The target is a bacterial RelE/StbE family addiction module toxin, with this sequence: MDSFDVIISPKALSQLNDYIDYLQYTLLNDQAAYNVWQDALETREQLSKVAGSLKFCAHPQLKKNGYRAIHFMRHRYLMLYRVEGTTAYVDAVYHQLQDYENTFADELKH

The starting binder is a nanobody (VHH), with this sequence: QVQLVETGGGLVQPGGSLRLSCTASGFSIRFANATWYRQAPGKQRELVAVIRARDGSTNYTDSVRGRFTISRDNTKNMVYLQMNSLKPEDTAVYYCNVDLVDSWGQGTQVTVSS

Computed backbone of the complex, before any changes:
């Protein structure tokens, strides 16, 4: 069984928390917030099995740096990650409808 | 900034009690399962206690069952470990962890000796 250690960066966790706060405190939907958190756990588990087999991002800067995306199992979010050895580093979380490849590529320029 | 900080350790005699605290900042622990681990010198880090987010159910490693109690206060964003009837074999650095947080804090040292 292939297995990757999965490390979720503080930035990625903060992004996830911001999405969950919006659901919980702006939309007043505790169940949706709970479901997204649970999906993040399931998506991390799936990533531990498939991290080496998913396609690279299309954006040239992200592809050059080895970034790939895994989509949440039941929600319109995704994790941007890179693989080093047997470890998958999740460096960001975005909503699927955002211009996330350009946004993340711009952040990498600092 | 996402952080977990452990406090409350110290030196106690056998049979004594300590209460450990884990303070989370930069995210809410409301939906996260929480776990205490410990690591004694020369040993691997081992699970001590877990508390689940939604139903509050708990589980413990056998060597601490009946002596330790894990609890949480979501309004204070904290997790606790009440440690009673402490034994020398409980001597370790204690760490808290919550779902999706992959960094470890410095931990808090618990030493049980006469």
């Amino acid at each position: 069984m292939d297995s990757f250690d999965v490390i979720i960066s503080p930035k990625a966790l903060s992004q996830l928390n911001d999405y969950i706060d919006y659901l919980q405190y702006t939309l007043l939907n505790d169940q949706a917030a709970y479901n997204v958190w649970q999906d993040a756990l399931e998506t991390r588990e799936q990533l531990s099995k498939v991290a080496g087999s998913l396609k690279f991002c299309a954006h040239p800067q992200l592809k050059k740096n080895g970034y790939r995306a895994i989509h949440f199992m039941r929600h319109r979010y995704l994790m941007l990650y890179r693989v080093e050895g047997t470890t998958a580093y999740v460096d960001a979380v975005y909503h699927q409808l955002q211009d996330y490849e350009n946004t993340f590529a711009d952040e990498l320029k600092h | 900034q996402v952080q977990l900080v452990e406090t409350g350790g110290g030196l106690v005699q056998p049979g004594g009690s300590l209460r450990l605290s884990c303070t989370a900042s930069g995210f809410s622990i409301r939906f996260a399962n929480a776990t205490w681990y410990r690591q004694a010198p020369g040993k691997q880090r081992e699970l001590v206690a877990v508390i689940r987010a939604r139903d509050g159910s708990t589980n413990y490693t056998d060597s601490v069952r009946g002596r330790f109690t894990i609890s949480r206060d979501n309004t204070k964003n904290m997790v606790y470990l009440q440690m009673n009837s402490l034994k020398p074999e409980d001597t370790a650095v204690y760490y808290c962890n919550v779902d999706l947080v992959d960094s470890w804090g410095q931990g808090t040292q618990v030493t049980v000796s006469s």

The site is mostly helical. The target offers nonpolar and aromatic side chains, including Leu13, Ile20, Tyr34, Trp37 and Leu41, among polar and charged ones, with a strand at Val6 to Ile8 alongside. The nanobody meets it mainly through its CDR1 and CDR3 loops, and also through CDR2 Arg54 and framework Val2. Residues are numbered sequentially along each chain, not by an antibody scheme.

All structures and binding outcomes here come from computation, not measurement. Each step changes the parent, meaning the best binder so far, which at first is the starting nanobody.

Problem: We begin in CDR1, with Phe27 to Trp. What does a larger ring do?

Solution: Predicted binding is weaker. Phe27 rests against the target's Leu13 and Asn17, while the variant cannot be placed reliably. The indole may be too bulky for that space, and the parent stays.

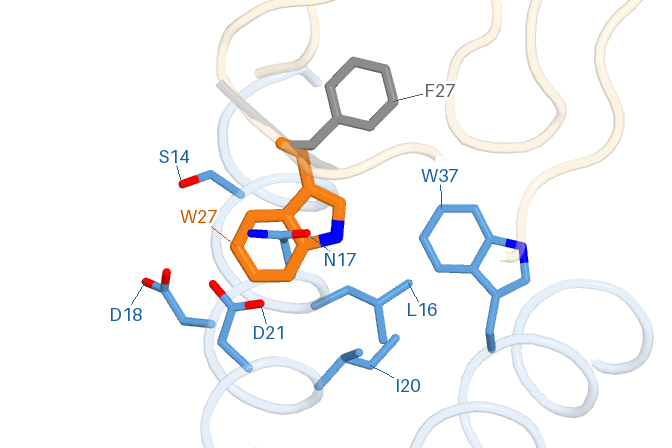
Phe27 to Trp near target Leu13, Asn17 and Trp37, with the old side chain gray, the new one orange and target residues blue. In every panel, a dashed line is a polar contact in that particular model; the description keeps to bonds found in a majority of the models.

Problem: What happens with two new tyrosines, Ser28 to Tyr in CDR1 and Asp99 to Tyr in CDR3?

Solution: The pair is predicted to be harmful. In the parent, the Ser28 backbone hydrogen bonds to target Asn17, and Asp99 lies against target Leu41. The variant has no dependable structure. Either large ring could crowd the interface, but we cannot separate their effects.

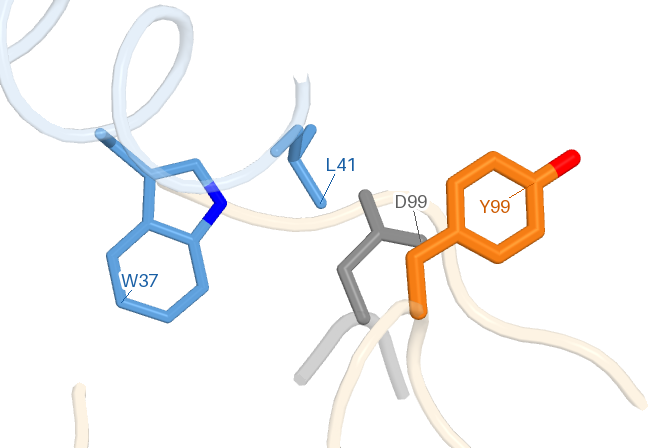
Asp99 to Tyr, with target Trp37 and Leu41.

Problem: How does CDR3 respond to Val101 to Pro?

Solution: This design is predicted to bind worse. Val101 touches target Leu13, and where the proline would sit is uncertain. Proline restricts the backbone and removes an amide hydrogen, so it may distort a loop whose neighboring residues also meet the target.

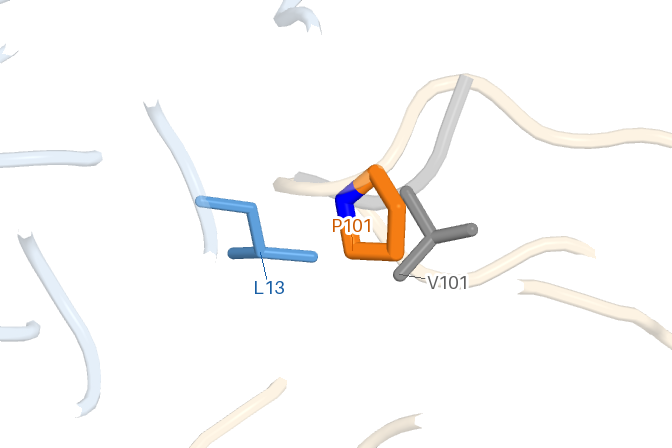
Val101 to Pro beside target Leu13.

Problem: Suppose a charge in CDR1 gives way to a ring, Arg30 to Phe. What follows?

Solution: The swap is predicted to be deleterious. The binder's Arg30 lies along target Gln24 and forms a salt bridge with target Asp30. No trustworthy placement emerges for the variant, but phenylalanine cannot pair with an acid, which plausibly contributes to the loss.

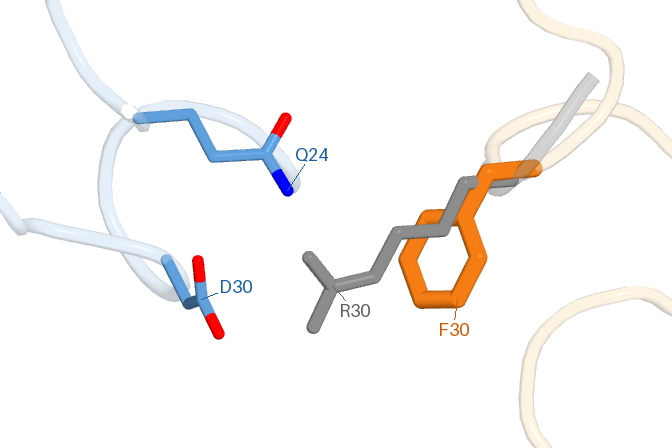
Arg30 to Phe, with target Gln24 and Asp30.

Problem: Next door in CDR1, what comes of Phe31 to Met?

Solution: The variant is expected to be a weaker binder. Phe31 nestles among the target's Ile20, Gln24, Ala33, Tyr34 and Trp37, and its backbone hydrogen bonds to that tryptophan. Methionine's contacts are unresolved. A flexible chain may fill this partly aromatic hollow less well than a flat ring.

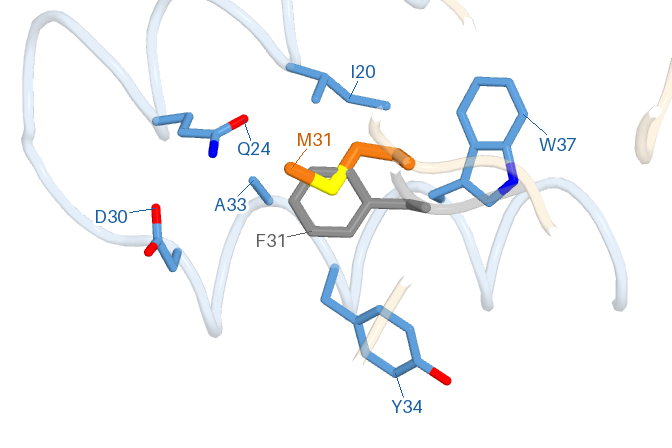
Phe31 to Met among target Ile20, Gln24, Tyr34 and Trp37.

Problem: And what does that side chain do elsewhere in CDR1, as Phe27 to Met?

Solution: The swap is predicted to be neutral. Met27 still touches target Leu13 and exchanges target Asn17 for Trp37. The binder also loses Val2's contact with target Pro10 and Ser28's backbone hydrogen bond to target Asn17. Nonpolar packing without a ring seems adequate here, but with no gain the parent stays.

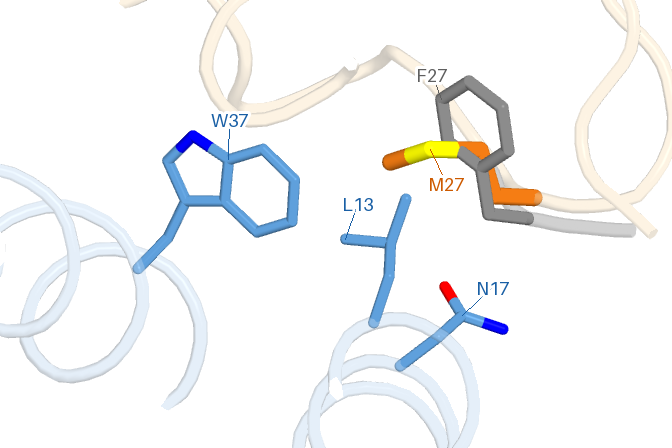
Phe27 to Met, with target Leu13, Asn17 and Trp37.

Problem: How does a branched side chain fare in CDR1, with Phe31 to Ile?

Solution: It is predicted to bind worse. The ring that lay against target Tyr34 and Trp37 is gone, and no reliable arrangement replaces it. Taken with methionine, this suggests that being hydrophobic is not enough at position 31, and that shape matters.

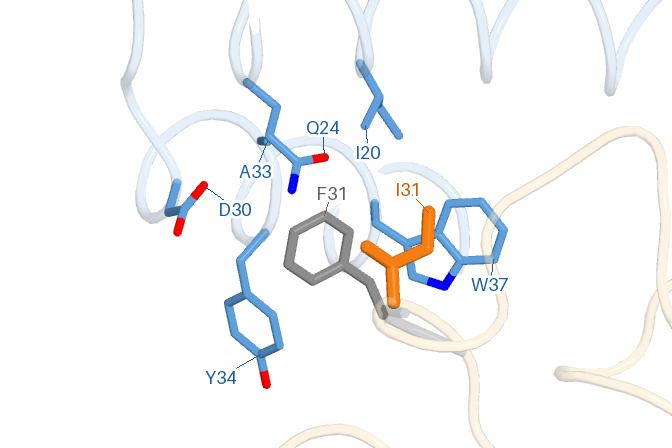
Phe31 to Ile among target Ile20, Ala33, Tyr34 and Trp37.

Problem: What if two CDR1 residues shrink, Ser28 to Gly and Phe31 to Ser?

Solution: Predicted binding is weaker, and the variant's position on the target is unclear. Glycine could in principle keep the backbone bond to target Asn17, though it loosens the loop. Serine is probably too small to span target Ile20, Tyr34 and Trp37 as Phe31 does. Either swap, or both, may be responsible.

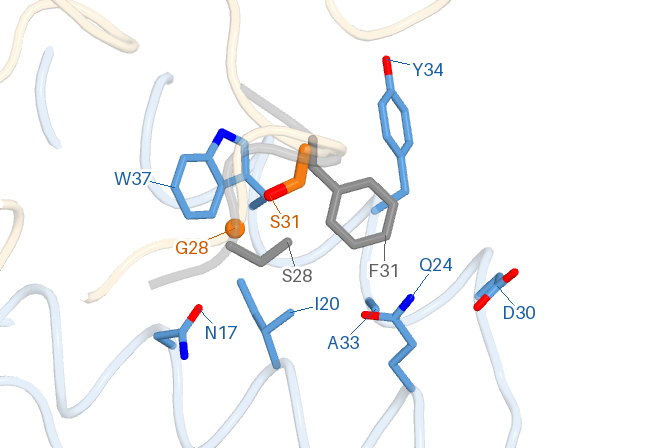
Phe31 to Ser and Ser28 to Gly, with target Asn17, Ile20, Tyr34 and Trp37.

Problem: Now combine Phe31 to Met in CDR1 with Asp102 to Ile in CDR3. What do you expect?

Solution: The combination is predicted to be deleterious, with no settled structure. Asp102 touches target Ile7, hydrogen bonds to the backbone of target Ile8 and forms a salt bridge with target Arg44. An isoleucine side chain can make neither polar interaction. Since Phe31 to Met is unfavorable alone, however, isoleucine's share is unknown.

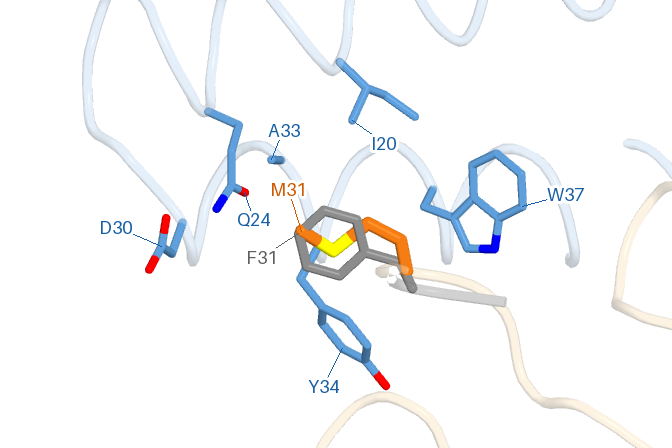
Phe31 to Met, with target Ile20, Ala33, Tyr34 and Trp37.

Problem: Over in CDR2, what is the effect of Arg54 to Phe?

Solution: The swap is predicted to be harmless, with no benefit either. Both side chains lean on target Tyr34, so a ring apparently substitutes for arginine's packing in this setting. The starting nanobody remains the parent.

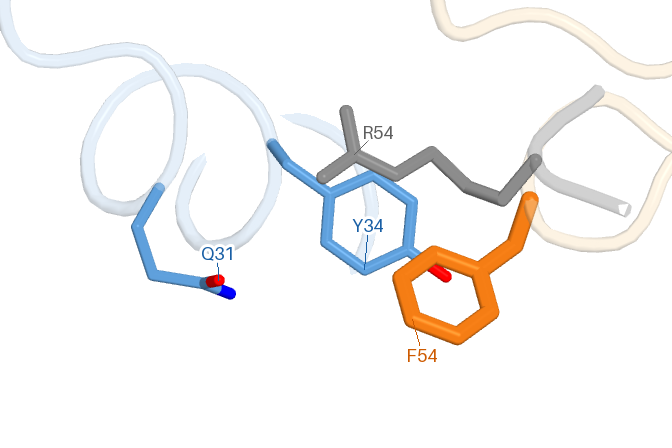
Arg54 to Phe beside target Gln31 and Tyr34.

Problem: What about two leucines, Ile29 to Leu in CDR1 and Val101 to Leu in CDR3?

Solution: This is expected to be a weaker binder. Ile29 has no consistent contact with the target, Val101 touches target Leu13, and the variant cannot be positioned with confidence. The contacts do not explain why such mild changes matter, or which one does.

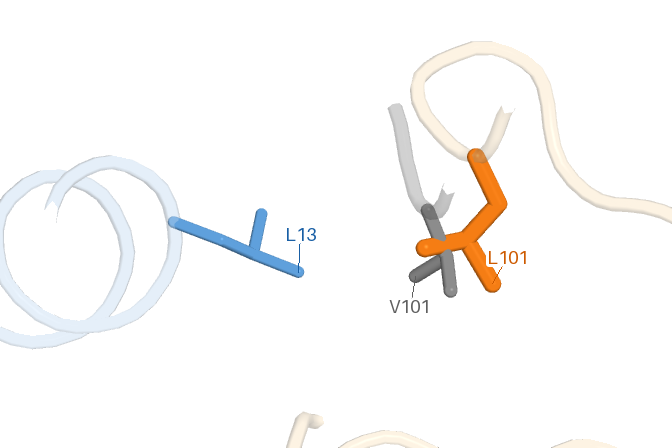
Val101 to Leu beside target Leu13.

Problem: What does a polar ring do in CDR1, with Phe31 to His?

Solution: The design is predicted to bind better and becomes the parent. His31 keeps the packing against target Ala33, Tyr34 and Trp37, and the backbone bond to that tryptophan. It leaves target Ile20 and now hydrogen bonds to target Gln24. Elsewhere, binder Arg54 gains a salt bridge with target Asp30 and a hydrogen bond to target Gln31, while binder Asp99 reaches target Trp37. Histidine probably suits this spot because it keeps the flat shape that methionine and isoleucine lack while adding polar atoms.

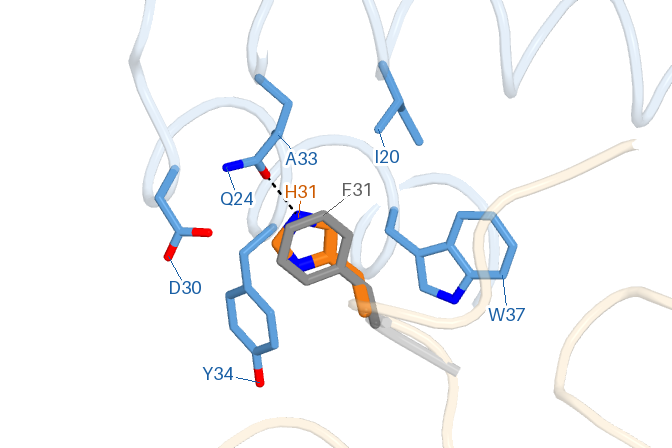
Phe31 to His among target Gln24, Ala33, Tyr34 and Trp37.

Problem: With His31 in place, how does Asp102 to Ser in CDR3 fare?

Solution: The swap is predicted to be beneficial, and it is carried forward. Ser102 retains the contact with target Ile7 and the hydrogen bond to the backbone of target Ile8, but gives up the salt bridge with target Arg44. The contacts alone do not explain the gain. Perhaps a neutral hydroxyl sheds water more cheaply than a carboxylate when it approaches the strand.

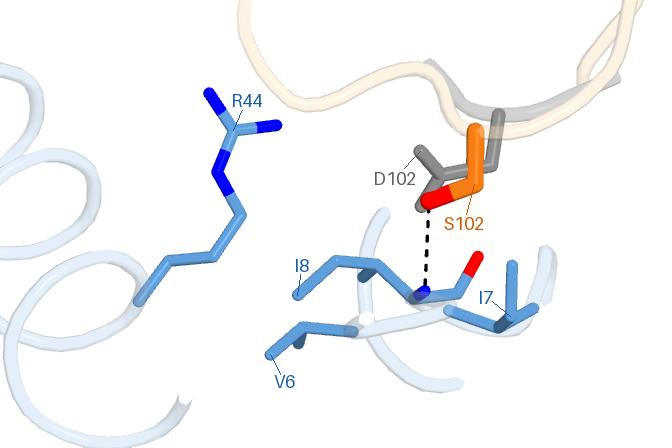
Asp102 to Ser, with target Val6, Ile7, Ile8 and Arg44.

Problem: This step makes two CDR1 swaps, Phe27 to Tyr and Asn33 to Asp. What results?

Solution: Predicted binding is much stronger, and both swaps join the parent. Phe27, in the outgoing parent, touches target Leu13, Asn17 and Trp37, whereas Tyr27 keeps only the leucine. Binder position 33 has no steady target contact before or after.

The gains appear at binder Arg30, which leaves target Gln24, settles against target Asn17 and forms salt bridges with target Asp18 and Asp21. Binder Val2 meanwhile loses touch with target Pro10 and Leu13. The loop may be sitting differently, so that its arginine meets an acidic patch, but neither swap can take the credit alone.

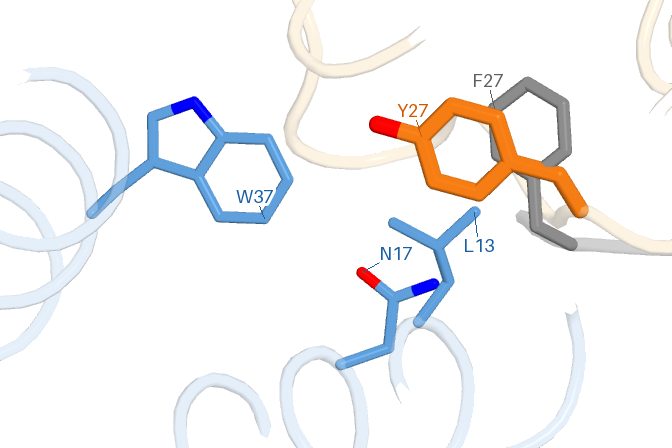
Phe27 to Tyr, with target Leu13, Asn17 and Trp37.

Problem: In this new CDR1 setting, what happens with His31 to Phe?

Solution: The variant is predicted to bind far worse. In the parent, His31 now sits against target Asn17, Ile20 and Trp37, hydrogen bonding to target Asp21 and, through its backbone, to target Trp37. Phe31 contacts the target's Ile20, Ala33, Tyr34 and Trp37 but makes neither bond.

Binder Arg30 also loses target Asn17 and Asp18, and binder Arg54 loses its salt bridge with target Asp30. New contacts from binder Gln1 and Val2 around target Pro10 and Leu13 evidently do not compensate. Histidine appears to support a wider polar network, and it stays.

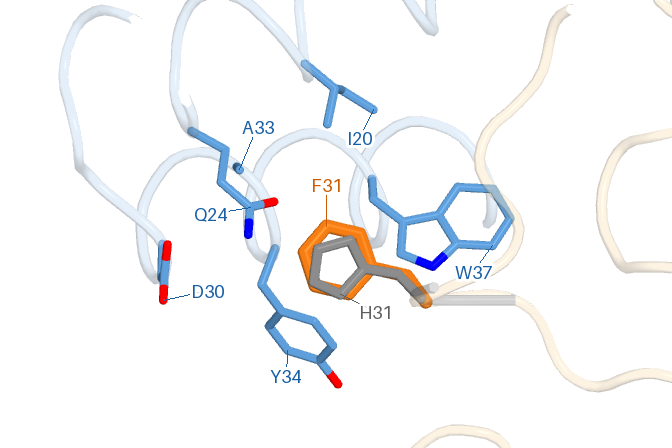
His31 to Phe among target Ile20, Ala33, Tyr34 and Trp37.

Problem: What do the adjacent CDR1 swaps Gly26 to Tyr and Tyr27 to Arg do?

Solution: They are predicted to be very harmful. Gly26 only grazes target Pro10, and Tyr27 rests on target Leu13. The variant yields no reliable complex. Losing glycine may strain the loop, or a charge may sit poorly against leucine, and this step cannot tell those apart.

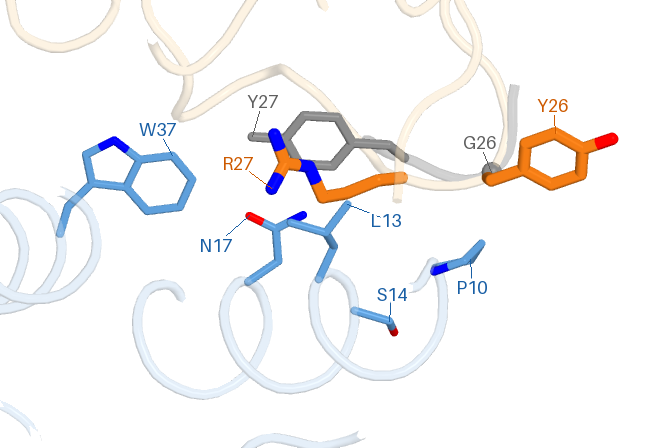
Gly26 to Tyr and Tyr27 to Arg, with target Pro10, Leu13 and Asn17.

Problem: Consider Arg54 to Glu in CDR2 together with Asp99 to Ser in CDR3. Which way does the prediction go?

Solution: This is expected to be a much weaker binder. The parent's Arg54 pairs with target Asp30, hydrogen bonds to target Gln31 and leans on target Tyr34. Its Asp99 hydrogen bonds to target Trp37 and touches both that ring and target Leu41. The new contacts are uncertain. Glutamate may repel the target's aspartate and serine may fall short of the tryptophan, but neither effect is isolated.

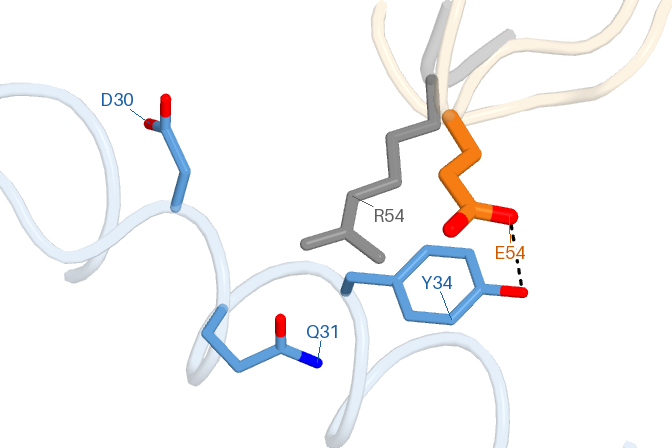
Arg54 to Glu, with target Asp30, Gln31 and Tyr34.

Problem: How does an acid fare in CDR3, as Leu100 to Glu?

Solution: Predicted binding is far weaker. Leu100 is surrounded by the target's Ile8, Leu13, Trp37, Leu41 and Arg44, and the glutamate variant finds no convincing fit. Burying a charge in this largely nonpolar pocket probably costs more than the nearby arginine could repay.

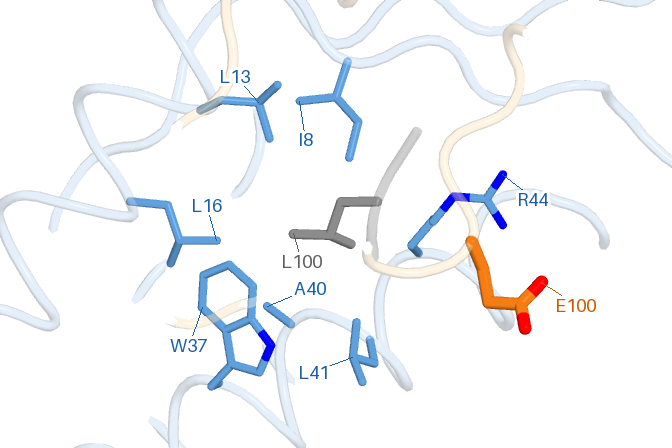
Leu100 to Glu among target Ile8, Leu13, Trp37, Leu41 and Arg44.

Problem: One position earlier in CDR3, what comes of Asp99 to Leu?

Solution: The swap is predicted to be strongly deleterious, so the parent stands. Asp99 lies against target Trp37 and Leu41, which might seem to invite leucine, but it also hydrogen bonds to the tryptophan. Leucine's side chain cannot do that. This is a plausible cause, although the variant has no dependable structure to confirm it.

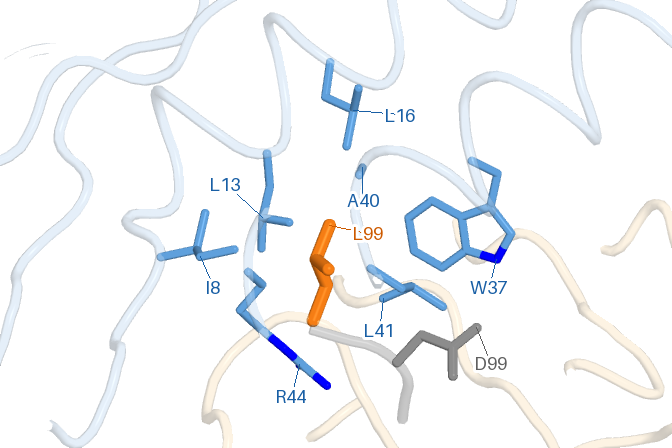
Asp99 to Leu, with target Leu13, Trp37 and Leu41.

The best design overall carries Phe27 to Tyr, Phe31 to His, Asn33 to Asp and Asp102 to Ser. It is predicted to bind far better than the starting nanobody, and its interface is modelled with confidence.

Its sequence is: QVQLVETGGGLVQPGGSLRLSCTASGYSIRHADATWYRQAPGKQRELVAVIRARDGSTNYTDSVRGRFTISRDNTKNMVYLQMNSLKPEDTAVYYCNVDLVSSWGQGTQVTVSS

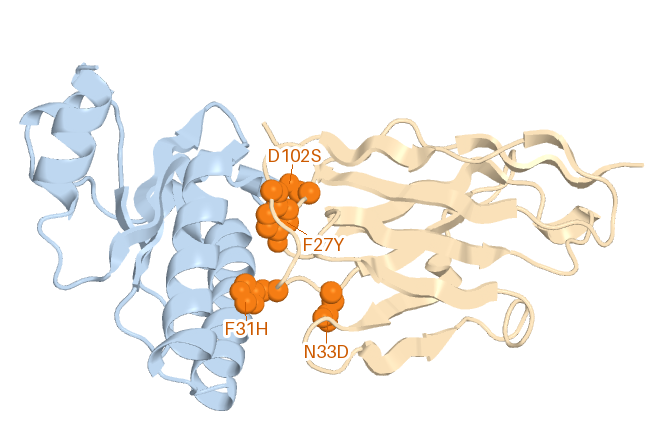
The whole final complex, with the target pale blue, the binder pale orange and the side chains that differ from the start as orange spheres.

So what does this target want from a binder? In CDR1, the predictions favor a flat, polar histidine at 31, lying against target Ile20 and Trp37 and hydrogen bonding to target Asp21. They favor arginine at 30, facing target Asp18 and Asp21, with the Ser28 backbone bonded to target Asn17. Position 27 covers target Leu13. Phenylalanine and methionine serve about equally there, and tyrosine is favored in company with binder Asp33.

In CDR3, the predictions favor a nonpolar leucine at 100 in the pocket between target Ile8, Leu13, Trp37 and Leu41, and an aspartate at 99 to bond with that tryptophan. A small, neutral serine suits 102, which in the final model bonds to the backbone of target Val6. In CDR2, Arg54 engages target Asp30, Gln31 and Tyr34, although phenylalanine is tolerated in the starting design, where only packing is involved.

The predictions argue against tryptophan at 27, phenylalanine at 30, purely nonpolar side chains at 31, leucine at 99, an acid at 100 and proline at 101. Swaps that lose only in pairs, such as Arg54 to Glu and Tyr27 to Arg, call for caution, though their individual effects remain unknown.